The target was hemerythrin from Pseudomonadota, with the sequence: MSDSQSSAIPEIDIRNLVPVQRHAKIFEMVGSLKPGGAFVFINDHDPKPLHYQLEAEHPKQFSWTYLESGPHAWKIRIGKPAQ

The starting antibody Fv, numbered sequentially along each chain, was: VH: QVQLQESGPGLVAPSQSLSITCTVSGFSLSINDVNWVRQPPGKGLEWLGMIEYNGKTYYNSALKSRLSISKDNSKSQVFLKMNSLHTDDTARYYCARLGRGGMDYWGQGTTVTVSS VL: DIVLTQSPASLSASVGETVTITCRASGNIKKFLAWYQQKQGKSPQLLVYYASRLADGVPSRFSGSGSGTQYSLKINSLQPDDFGSYYCQHLGKQVTFGGGTKLEIK

Predicted complex (target, then binder):
Amino acid sequence: MSDSQSSAIPEIDIRNLVPVQRHAKIFEMVGSLKPGGAFVFINDHDPKPLHYQLEAEHPKQFSWTYLESGPHAWKIRIGKPAQ
Amino acid sequence: QVQLQESGPGLVAPSQSLSITCTVSGFSLSINDVNWVRQPPGKGLEWLGMIEYNGKTYYNSALKSRLSISKDNSKSQVFLKMNSLHTDDTARYYCARLGRGGMDYWGQGTTVTVSS
Amino acid sequence: DIVLTQSPASLSASVGETVTITCRASGNIKKFLAWYQQKQGKSPQLLVYYASRLADGVPSRFSGSGSGTQYSLKINSLQPDDFGSYYCQHLGKQVTFGGGTKLEIK
């Protein structure tokens, strides 16, 4: 069961970043994902531009799951499918 | 297919206002942010400001009192207005899309000369 | 506001050489730094973001590194097409550029 503890998926709160930094940070983390890997980020609004840009540049390569959809915080999981 | 193109007045007198239009294609302004950057002849790059997809604007603090950025999503146009021009405002003006952690697509730029 | 100081301001090198351009920030910028190439008469092109991630289509002979206040762009095995100006950029509340480095053929 220790491998299931990899559910300790990295979580980053980007609400402290200015808008230009949010893009840089998220796409750096996307570029670092290994097959089967994932991370969660927390935003103060629905991050539609990040979602659309991820899909436009990497169609069907990543999953996007809303874990929380406001009104106070948006939590999104980005995952890279195994193999 | 992503393109940005600036259109401006060319020559402007001091104390007048500058208006430049950035026309974009291959992406939507409703989900993308656009920056303005200028470059005086023979000199480096200077950020002017940004308009986010949702319409919020950010400005270079040294120029903020003279700048206004707006857009029309339906026309795929972003607008830069700069008031109270000086000869030091002579530069090539660019619009650029904010992409992955940087400005990934740039227009060709338009030269504005401020001269009496 | 963050001030970026690039060194050197200009650099002469031969095809096939390896060069390094540095960018020093006046405060910790936490890797929110990009590098651009501008060939004479052209618009800037993004090379590197987040200090070390290559933009799409950028040859692997380009590499970025650094953290805190010290950042570098390294170009291995210079090609004729690499000559031009290079700018670092901080992505912060105020977006700022370094003064540039002009890379010329020796």
């Amino acid at each position: 069961m220790s491998d299931s503890q990899s559910s300790a998926i990295p979580e980053i709160d980007i609400r402290n970043l200015v808008p230009v930094q949010r893009h840089a940070k998220i796409f750096e983390m996307v570029g670092s994902l290994k097959p089967g890997g994932a991370f969660v980020f927390i935003n103060d609004h629905d991050p539609k531009p990040l979602h659309y840009q991820l899909e436009a540049e990497h169609p069907k390569q990543f999953s996007w799951t809303y874990l929380e959809s406001g009104p106070h915080a948006w939590k999104i999981r980005i995952g890279k499918p195994a193999q | 297919q992503v393109q940005l193109q600036e259109s401006g007045p060319g020559l402007v007198a001091p104390s007048q206002s500058l208006s430049i239009t950035c026309t974009v294609s291959g992406f939507s302004l409703s989900i993308n942010d656009v920056n303005w950057v200028r470059q005086p002849p023979g000199k480096g790059l200077e950020w002017l400001g940004m308009i986010e997809y949702n319409g919020k604007t950010y400005y270079n603090s040294a120029l903020k009192s003279r700048l206004s950025i707006s857009k029309d999503n339906s026309k795929s146009q972003v607008f830069l207005k700069m008031n109270s021009l000086h000869t030091d405002d002579t530069a090539r003006y660019y619009c650029a899309r904010l992409g992955r952690g940087g400005m990934d697509y740039w227009g060709q730029g338009t030269t504005v000369t401020v001269s009496s | 506001d963050i001030v970026l100081t690039q060194s050197p301001a200009s650099l002469s090198a031969s095809v096939g050489e390896t060069v390094t351009i540095t960018c020093r920030a006046s405060g910790n910028i936490k890797k929110f730094l990009a590098w651009y190439q501008q060939k004479q008469g052209k618009s800037p092109q993004l090379l590197v973001y987040y200090a070390s991630r290559l933009a799409d289509g950028v040859p692997s002979r380009f590499s970025g590194s650094g953290s805190g206040t010290q950042y570098s762009l390294k170009i291995n095995s210079l090609q004729p097409d690499d000559f031009g100006s290079y700018y670092c950029q901080h992505l912060g509340k105020q977006v700022t550029f370094g003064g540039g480095t002009k890379l010329e053929i020796k």

All structures were computed models of the complex, and all binding outcomes were predictions drawn from them rather than measurements.

Heavy-chain I31L with light-chain Y50N/R53N was predicted to weaken binding. In CDR-H1, Leu31 kept the contact with target Tyr52 and added Pro49. In CDR-L2, Tyr50 had lain against target Ala24, Lys25 and Glu28, hydrogen bonding to Lys25, while Arg53 had reached Glu28 and the backbone of Gly31. The shorter asparagines offered only a hydrogen bond from Asn50 to the target Ala24 backbone, and heavy-chain Arg97 lost its salt bridge to target Glu57. These losses probably outweighed the gain, and the starting sequence remained the working design.

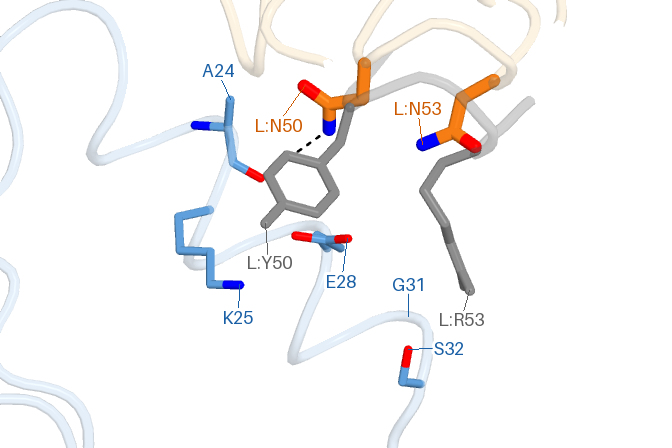
Light-chain Y50N/R53N is shown near target Ala24, Lys25, Glu28 and Gly31, with old side chains gray, new ones orange and target residues blue. The close-ups each come from a single predicted structure, whose polar contacts are dashed; the discussion ignores those that don't recur across predictions.

The light-chain G92Y mutant was modelled as a worse binder than the working design. This CDR-L3 glycine had only grazed target Val18, Val20 and Gln21. The mutant could not be placed reliably on the target, so crowding by the tyrosine ring remained a conjecture.

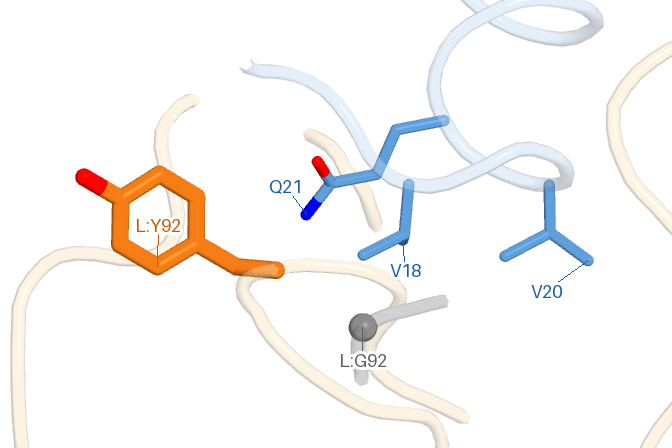
Light-chain G92Y is shown with target Val18, Val20 and Gln21.

The heavy-chain R100Y mutation was about neutral for predicted affinity and was not retained. In CDR-H3, Arg100 had rested against target Phe27 and His58, forming a salt bridge with Glu57 and a hydrogen bond with His58. Tyrosine gave up the charge but kept that hydrogen bond and lay against Phe27 and Glu57, suggesting that packing could stand in for the ion pair.

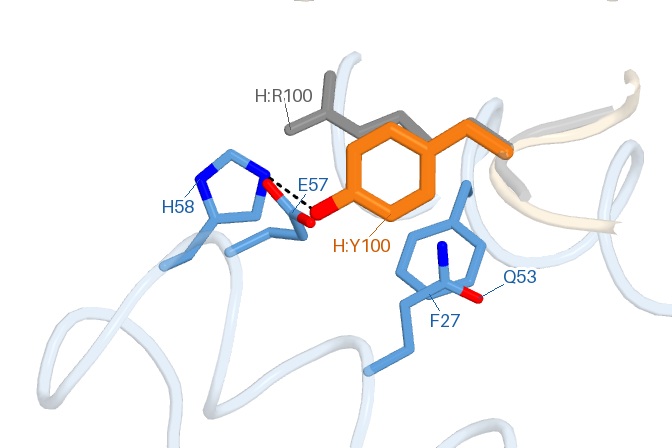
Heavy-chain R100Y is shown with target Phe27, Glu57 and His58.

Heavy-chain E52L/G101P with light-chain Y49L weakened predicted binding and was discarded. Position 52 in CDR-H2 exchanged target Pro19 for Val20, and Pro101 in CDR-H3 settled against target Ala24, which glycine had only brushed. However, leucine did not reproduce the contact of light-chain framework Tyr49 with target Phe27, and CDR-H3 lost its packing against target His23 and its hydrogen bond to His58. Either the missing aromatic ring or a proline-stiffened loop could have been responsible.

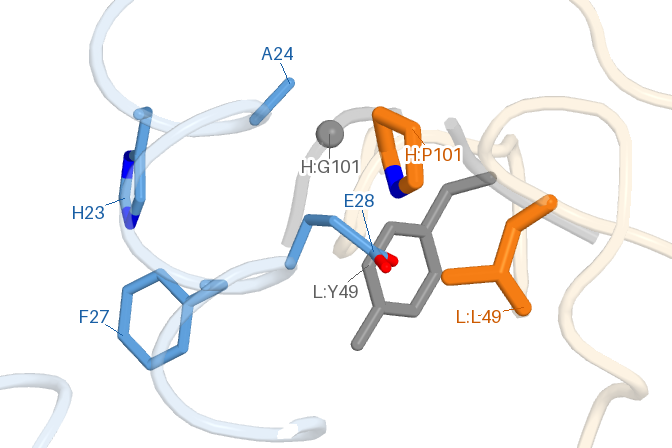
Heavy-chain G101P and light-chain Y49L are shown with target His23, Ala24 and Phe27.

The heavy-chain L98I/R100Q/G101E mutant was computed to be a far worse binder than the working design. These mutations altered the CDR-H3 stretch in which Leu98 met target Val20 and His23, and Arg100 met target Phe27, Glu57 and His58. No dependable complex emerged. Glutamate may have been hard to accommodate where glycine had sat close to the target helix, but its effect was not isolated.

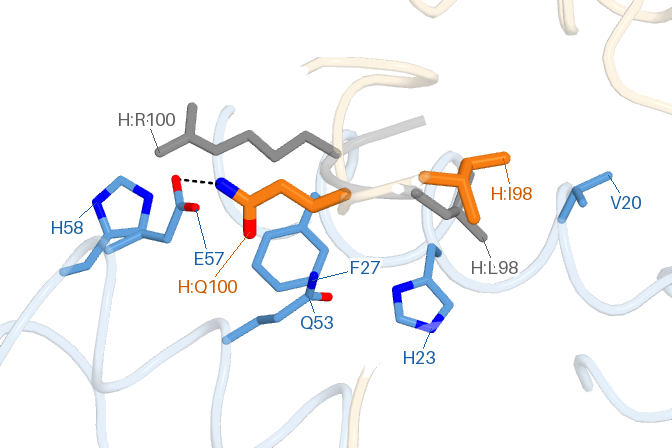
Heavy-chain L98I/R100Q is shown with target Val20, His23, Phe27 and Glu57.

The heavy-chain R100L mutation left predicted affinity essentially unchanged and was not adopted. Leucine formed neither the salt bridge nor the hydrogen bond of arginine, but lay against target Phe27, Gln53 and Glu57. Arginine, tyrosine and leucine all covered Phe27 and fared alike, which implied that this shared contact mattered more than charge.

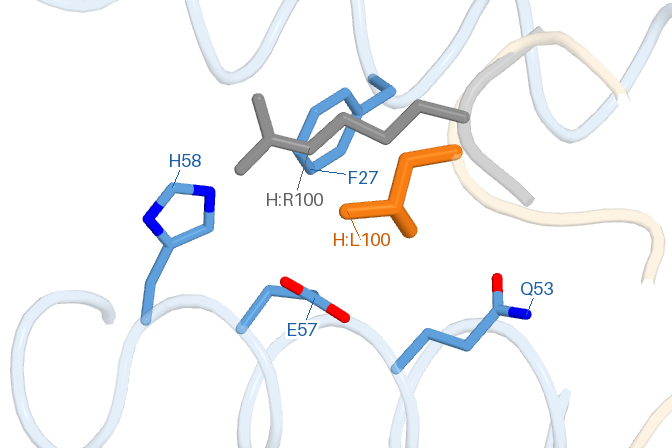
Heavy-chain R100L is shown with target Phe27, Gln53 and Glu57.

Heavy-chain L98H/R100Y with light-chain R53K had no clear effect on predicted binding, so the working design stood. Heavy-chain His98 gave up target His23 but stayed against Val20 and hydrogen bonded to its backbone, while Tyr100 covered target Phe27 and hydrogen bonded to Glu57. Light-chain Lys53 remained beside target Glu28, bonding to Ser32 instead of Gly31. The new interactions apparently balanced the old.

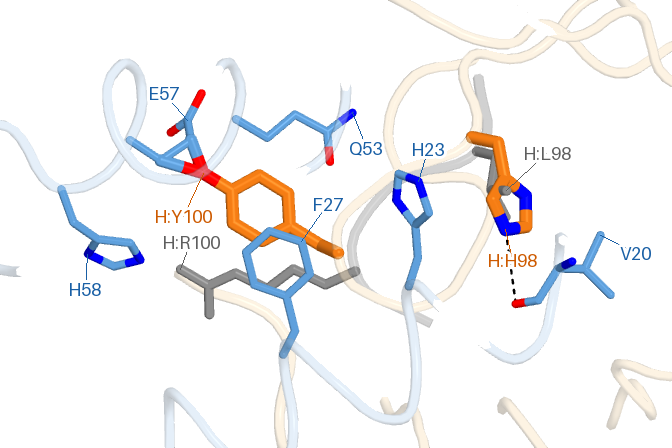
Heavy-chain L98H/R100Y is shown with target Val20, His23, Phe27 and Glu57.

In the models, the light-chain V95W mutant looked like a worse binder than the working design. Tryptophan touched target Val20 from CDR-L3, as valine had, but heavy-chain Met50, Tyr58 and Leu98 lost their respective contacts with target Val20, Pro19 and His23. The bulky indole probably disturbed the packing where the two chains converged.

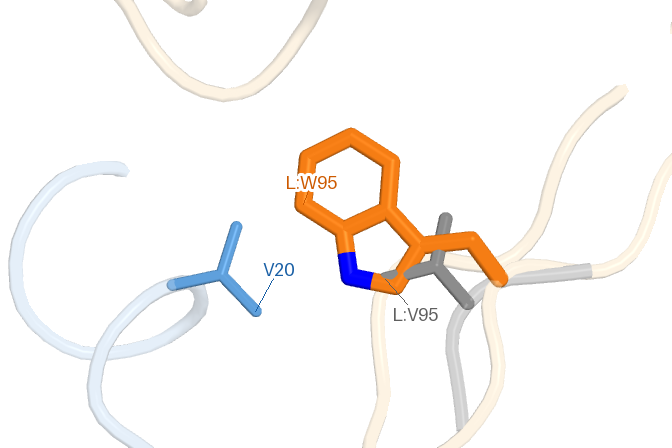
Light-chain V95W is shown with target Val20.

The light-chain Y50K mutation enhanced predicted affinity for the target and entered the working design. Local contacts did not explain this, since lysine merely brushed target Ala24 where tyrosine had engaged Ala24, Lys25 and Glu28. The whole binder shifted, however. Heavy-chain Asn54 gained packing and a hydrogen bond with target His45, and heavy-chain Met50 moved from target Val20 to Pro19, while heavy-chain Tyr58 lost target Pro19 and Arg97 lost its salt bridge. The benefit may have come from this repositioning.

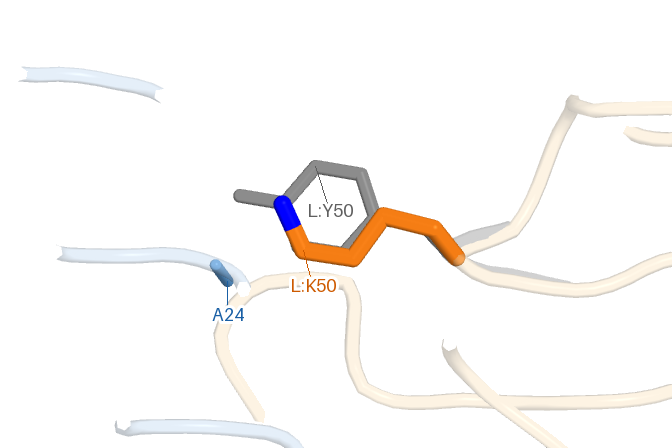
Light-chain Y50K is shown with target Ala24, the old binder superimposed on the new pose.

Heavy-chain I31Y/N32Y/D33F was predicted to improve binding and was carried forward. Ile31 had reached only target Tyr52, whereas Tyr31 added Pro49 and a hydrogen bond from its own backbone to target Gln53. Tyr32 met target Tyr52 and Gln53 where asparagine had lacked a stable partner, and Phe33 covered target Pro19 and Val20 where aspartate had hardly touched. The binder shifted again, regaining the salt bridge from heavy-chain Arg97 to target Glu57 but losing a hydrogen bond to the target Asp46 backbone. Aromatic rings plausibly suited this largely nonpolar surface, although no single mutation could be credited.

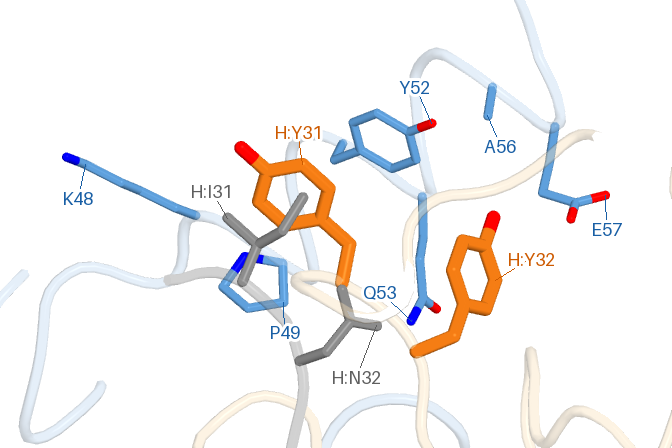
Heavy-chain I31Y/N32Y is shown with target Pro49, Tyr52 and Gln53.

The mutant combining heavy-chain Y31W/Y32F with light-chain F32H was modelled as a far worse binder than the working design. CDR-H1 kept its packing and added target Lys48, but Trp31 lacked the backbone hydrogen bond to target Gln53. In CDR-L1, Phe32 had spanned target Leu17, Gln21 and Ala24, whereas the more polar histidine retained only Gln21. Losing this hydrophobic cover was a likely contributor.

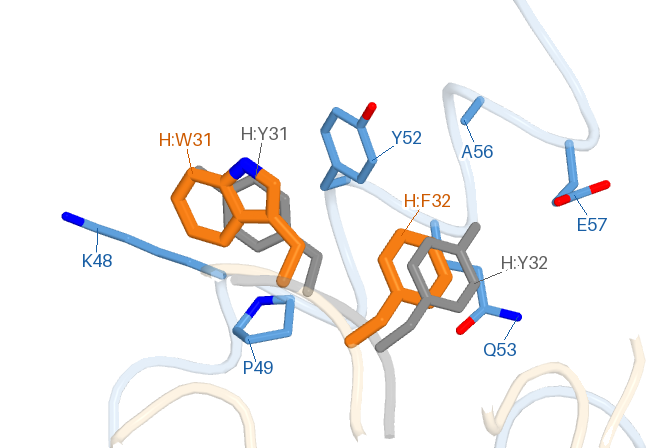
Heavy-chain Y31W/Y32F is shown with target Lys48, Pro49, Tyr52 and Gln53.

Heavy-chain Y32K with light-chain F32M/L91Y sharply reduced predicted affinity and was rejected. The mutations removed the rings facing target Tyr52 and Leu17, and enlarged light-chain Leu91, which had sat against target Val20 with its backbone bonded to Gln21. Without a trustworthy model of the complex, lost packing could not be distinguished from new crowding.

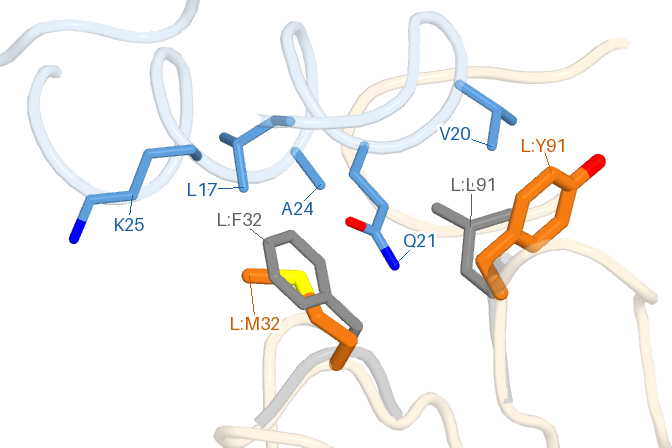
Light-chain F32M/L91Y is shown with target Leu17, Val20 and Gln21, the mutant superimposed on the earlier design's pose.

Heavy-chain Y53R was expected to weaken binding and was not kept. Arginine in CDR-H2 touched target Pro49, as tyrosine had. Heavy-chain Tyr31 lost its backbone hydrogen bond to target Gln53, but new bonds appeared to target Glu57 and His58, so the contacts gave no clear explanation. A flat ring may simply have fitted proline better than a flexible, charged side chain did.

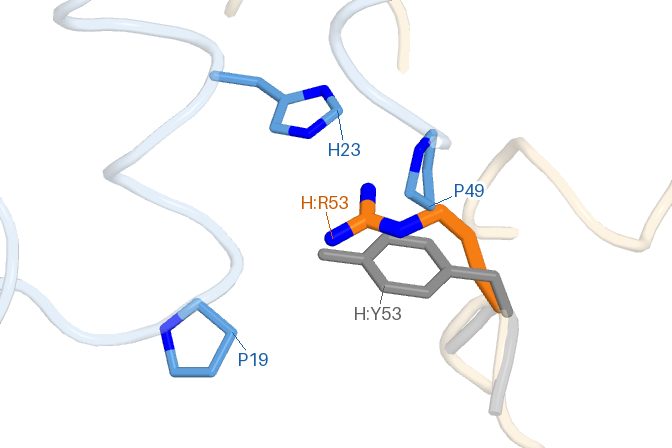
Heavy-chain Y53R is shown with target Pro19, His23 and Pro49.

The light-chain F32Q mutant was predicted to be a far worse binder than the working design. With a polar amide replacing the ring that had covered target Leu17, Gln21 and Ala24, no reliable binding arrangement was found. This single mutation isolated the importance of light-chain Phe32 and suggested that its loss had also hurt the mutants containing F32H and F32M.

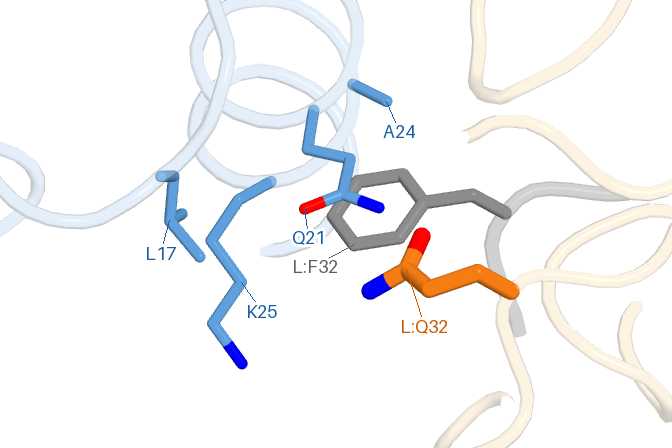
Light-chain F32Q is shown with target Leu17, Gln21 and Ala24.

Heavy-chain S30E with light-chain A55L/G92S enhanced computed affinity and joined the working design. Like their predecessors, heavy-chain Glu30 only skimmed target Pro49, light-chain Ser92 only skimmed target Val20 and Gln21, and light-chain Leu55 made no lasting target contact. Light-chain Asp56, however, no longer lay close to target Glu57. Relief of repulsion between these carboxylates may have helped, but direct contacts did not explain the gain.

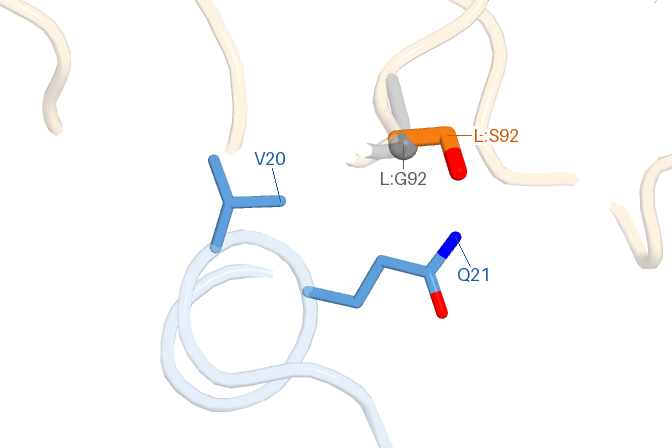
Light-chain G92S is shown with target Val20 and Gln21.

Heavy-chain Y31I/Y32N with light-chain L91V greatly weakened predicted binding and was discarded. Light-chain Val91 preserved the contact with target Val20 and the backbone hydrogen bond to Gln21. By contrast, heavy-chain Ile31 kept only target Tyr52, giving up Lys48, Pro49 and Gln53, and heavy-chain Asn32 disengaged. This pointed to the CDR-H1 tyrosines, although a cost from the smaller valine could not be excluded.

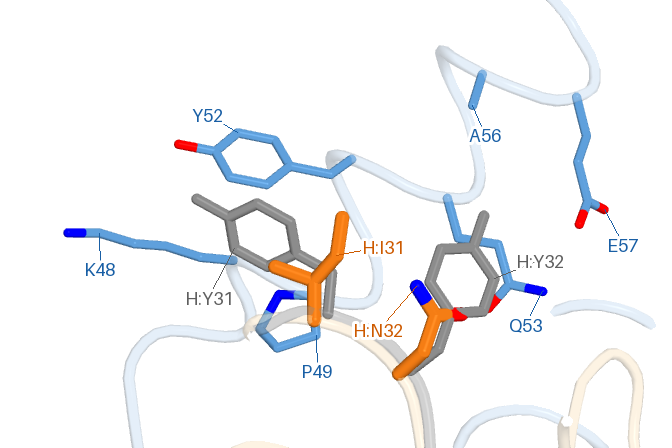
Heavy-chain Y31I/Y32N is shown with target Lys48, Pro49, Tyr52 and Gln53.

The best design overall carried heavy-chain S30E/I31Y/N32Y/D33F and light-chain Y50K/A55L/G92S. It had a confidently modelled interface and was predicted to bind far better than the starting antibody. Its sequence was: VH: QVQLQESGPGLVAPSQSLSITCTVSGFSLEYYFVNWVRQPPGKGLEWLGMIEYNGKTYYNSALKSRLSISKDNSKSQVFLKMNSLHTDDTARYYCARLGRGGMDYWGQGTTVTVSS VL: DIVLTQSPASLSASVGETVTITCRASGNIKKFLAWYQQKQGKSPQLLVYKASRLLDGVPSRFSGSGSGTQYSLKINSLQPDDFGSYYCQHLSKQVTFGGGTKLEIK

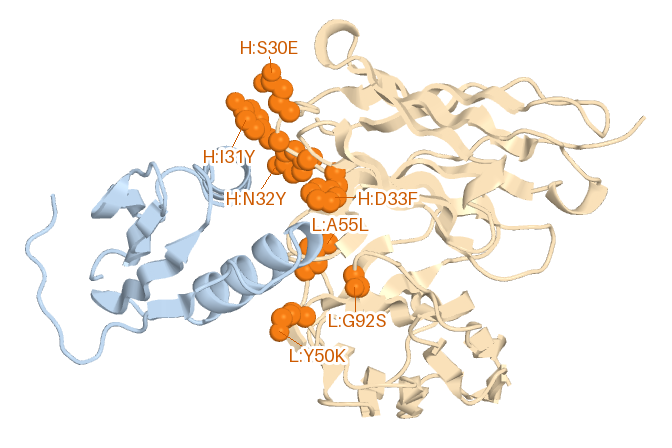
The final complex is shown with the target pale blue, the binder pale orange and side chains differing from the start as orange spheres.

Taken together, the predictions favored aromatic cover of the target's exposed helical surfaces. Light-chain Phe32, over target Leu17, Gln21 and Ala24, was the clearest requirement. On the heavy chain, they favored Tyr31, Tyr32 and Tyr53 around target Pro49, Tyr52 and Gln53, with Phe33 joining heavy-chain Met50 and light-chain Leu91 around target Val20. Heavy-chain position 100 accepted arginine, tyrosine or leucine against target Phe27. At light-chain position 50, lysine was preferred to tyrosine, and in the final model it formed a salt bridge with target Glu28 despite lying near Lys25. The predictions argued against polar replacements for light-chain Phe32 or heavy-chain Tyr53, against stripping the rings from CDR-H1, and against bulky aromatics at light-chain positions 92 and 95, where serine and valine sufficed. More tentatively, they favored preserving heavy-chain Gly101 and keeping light-chain Asp56 away from target Glu57.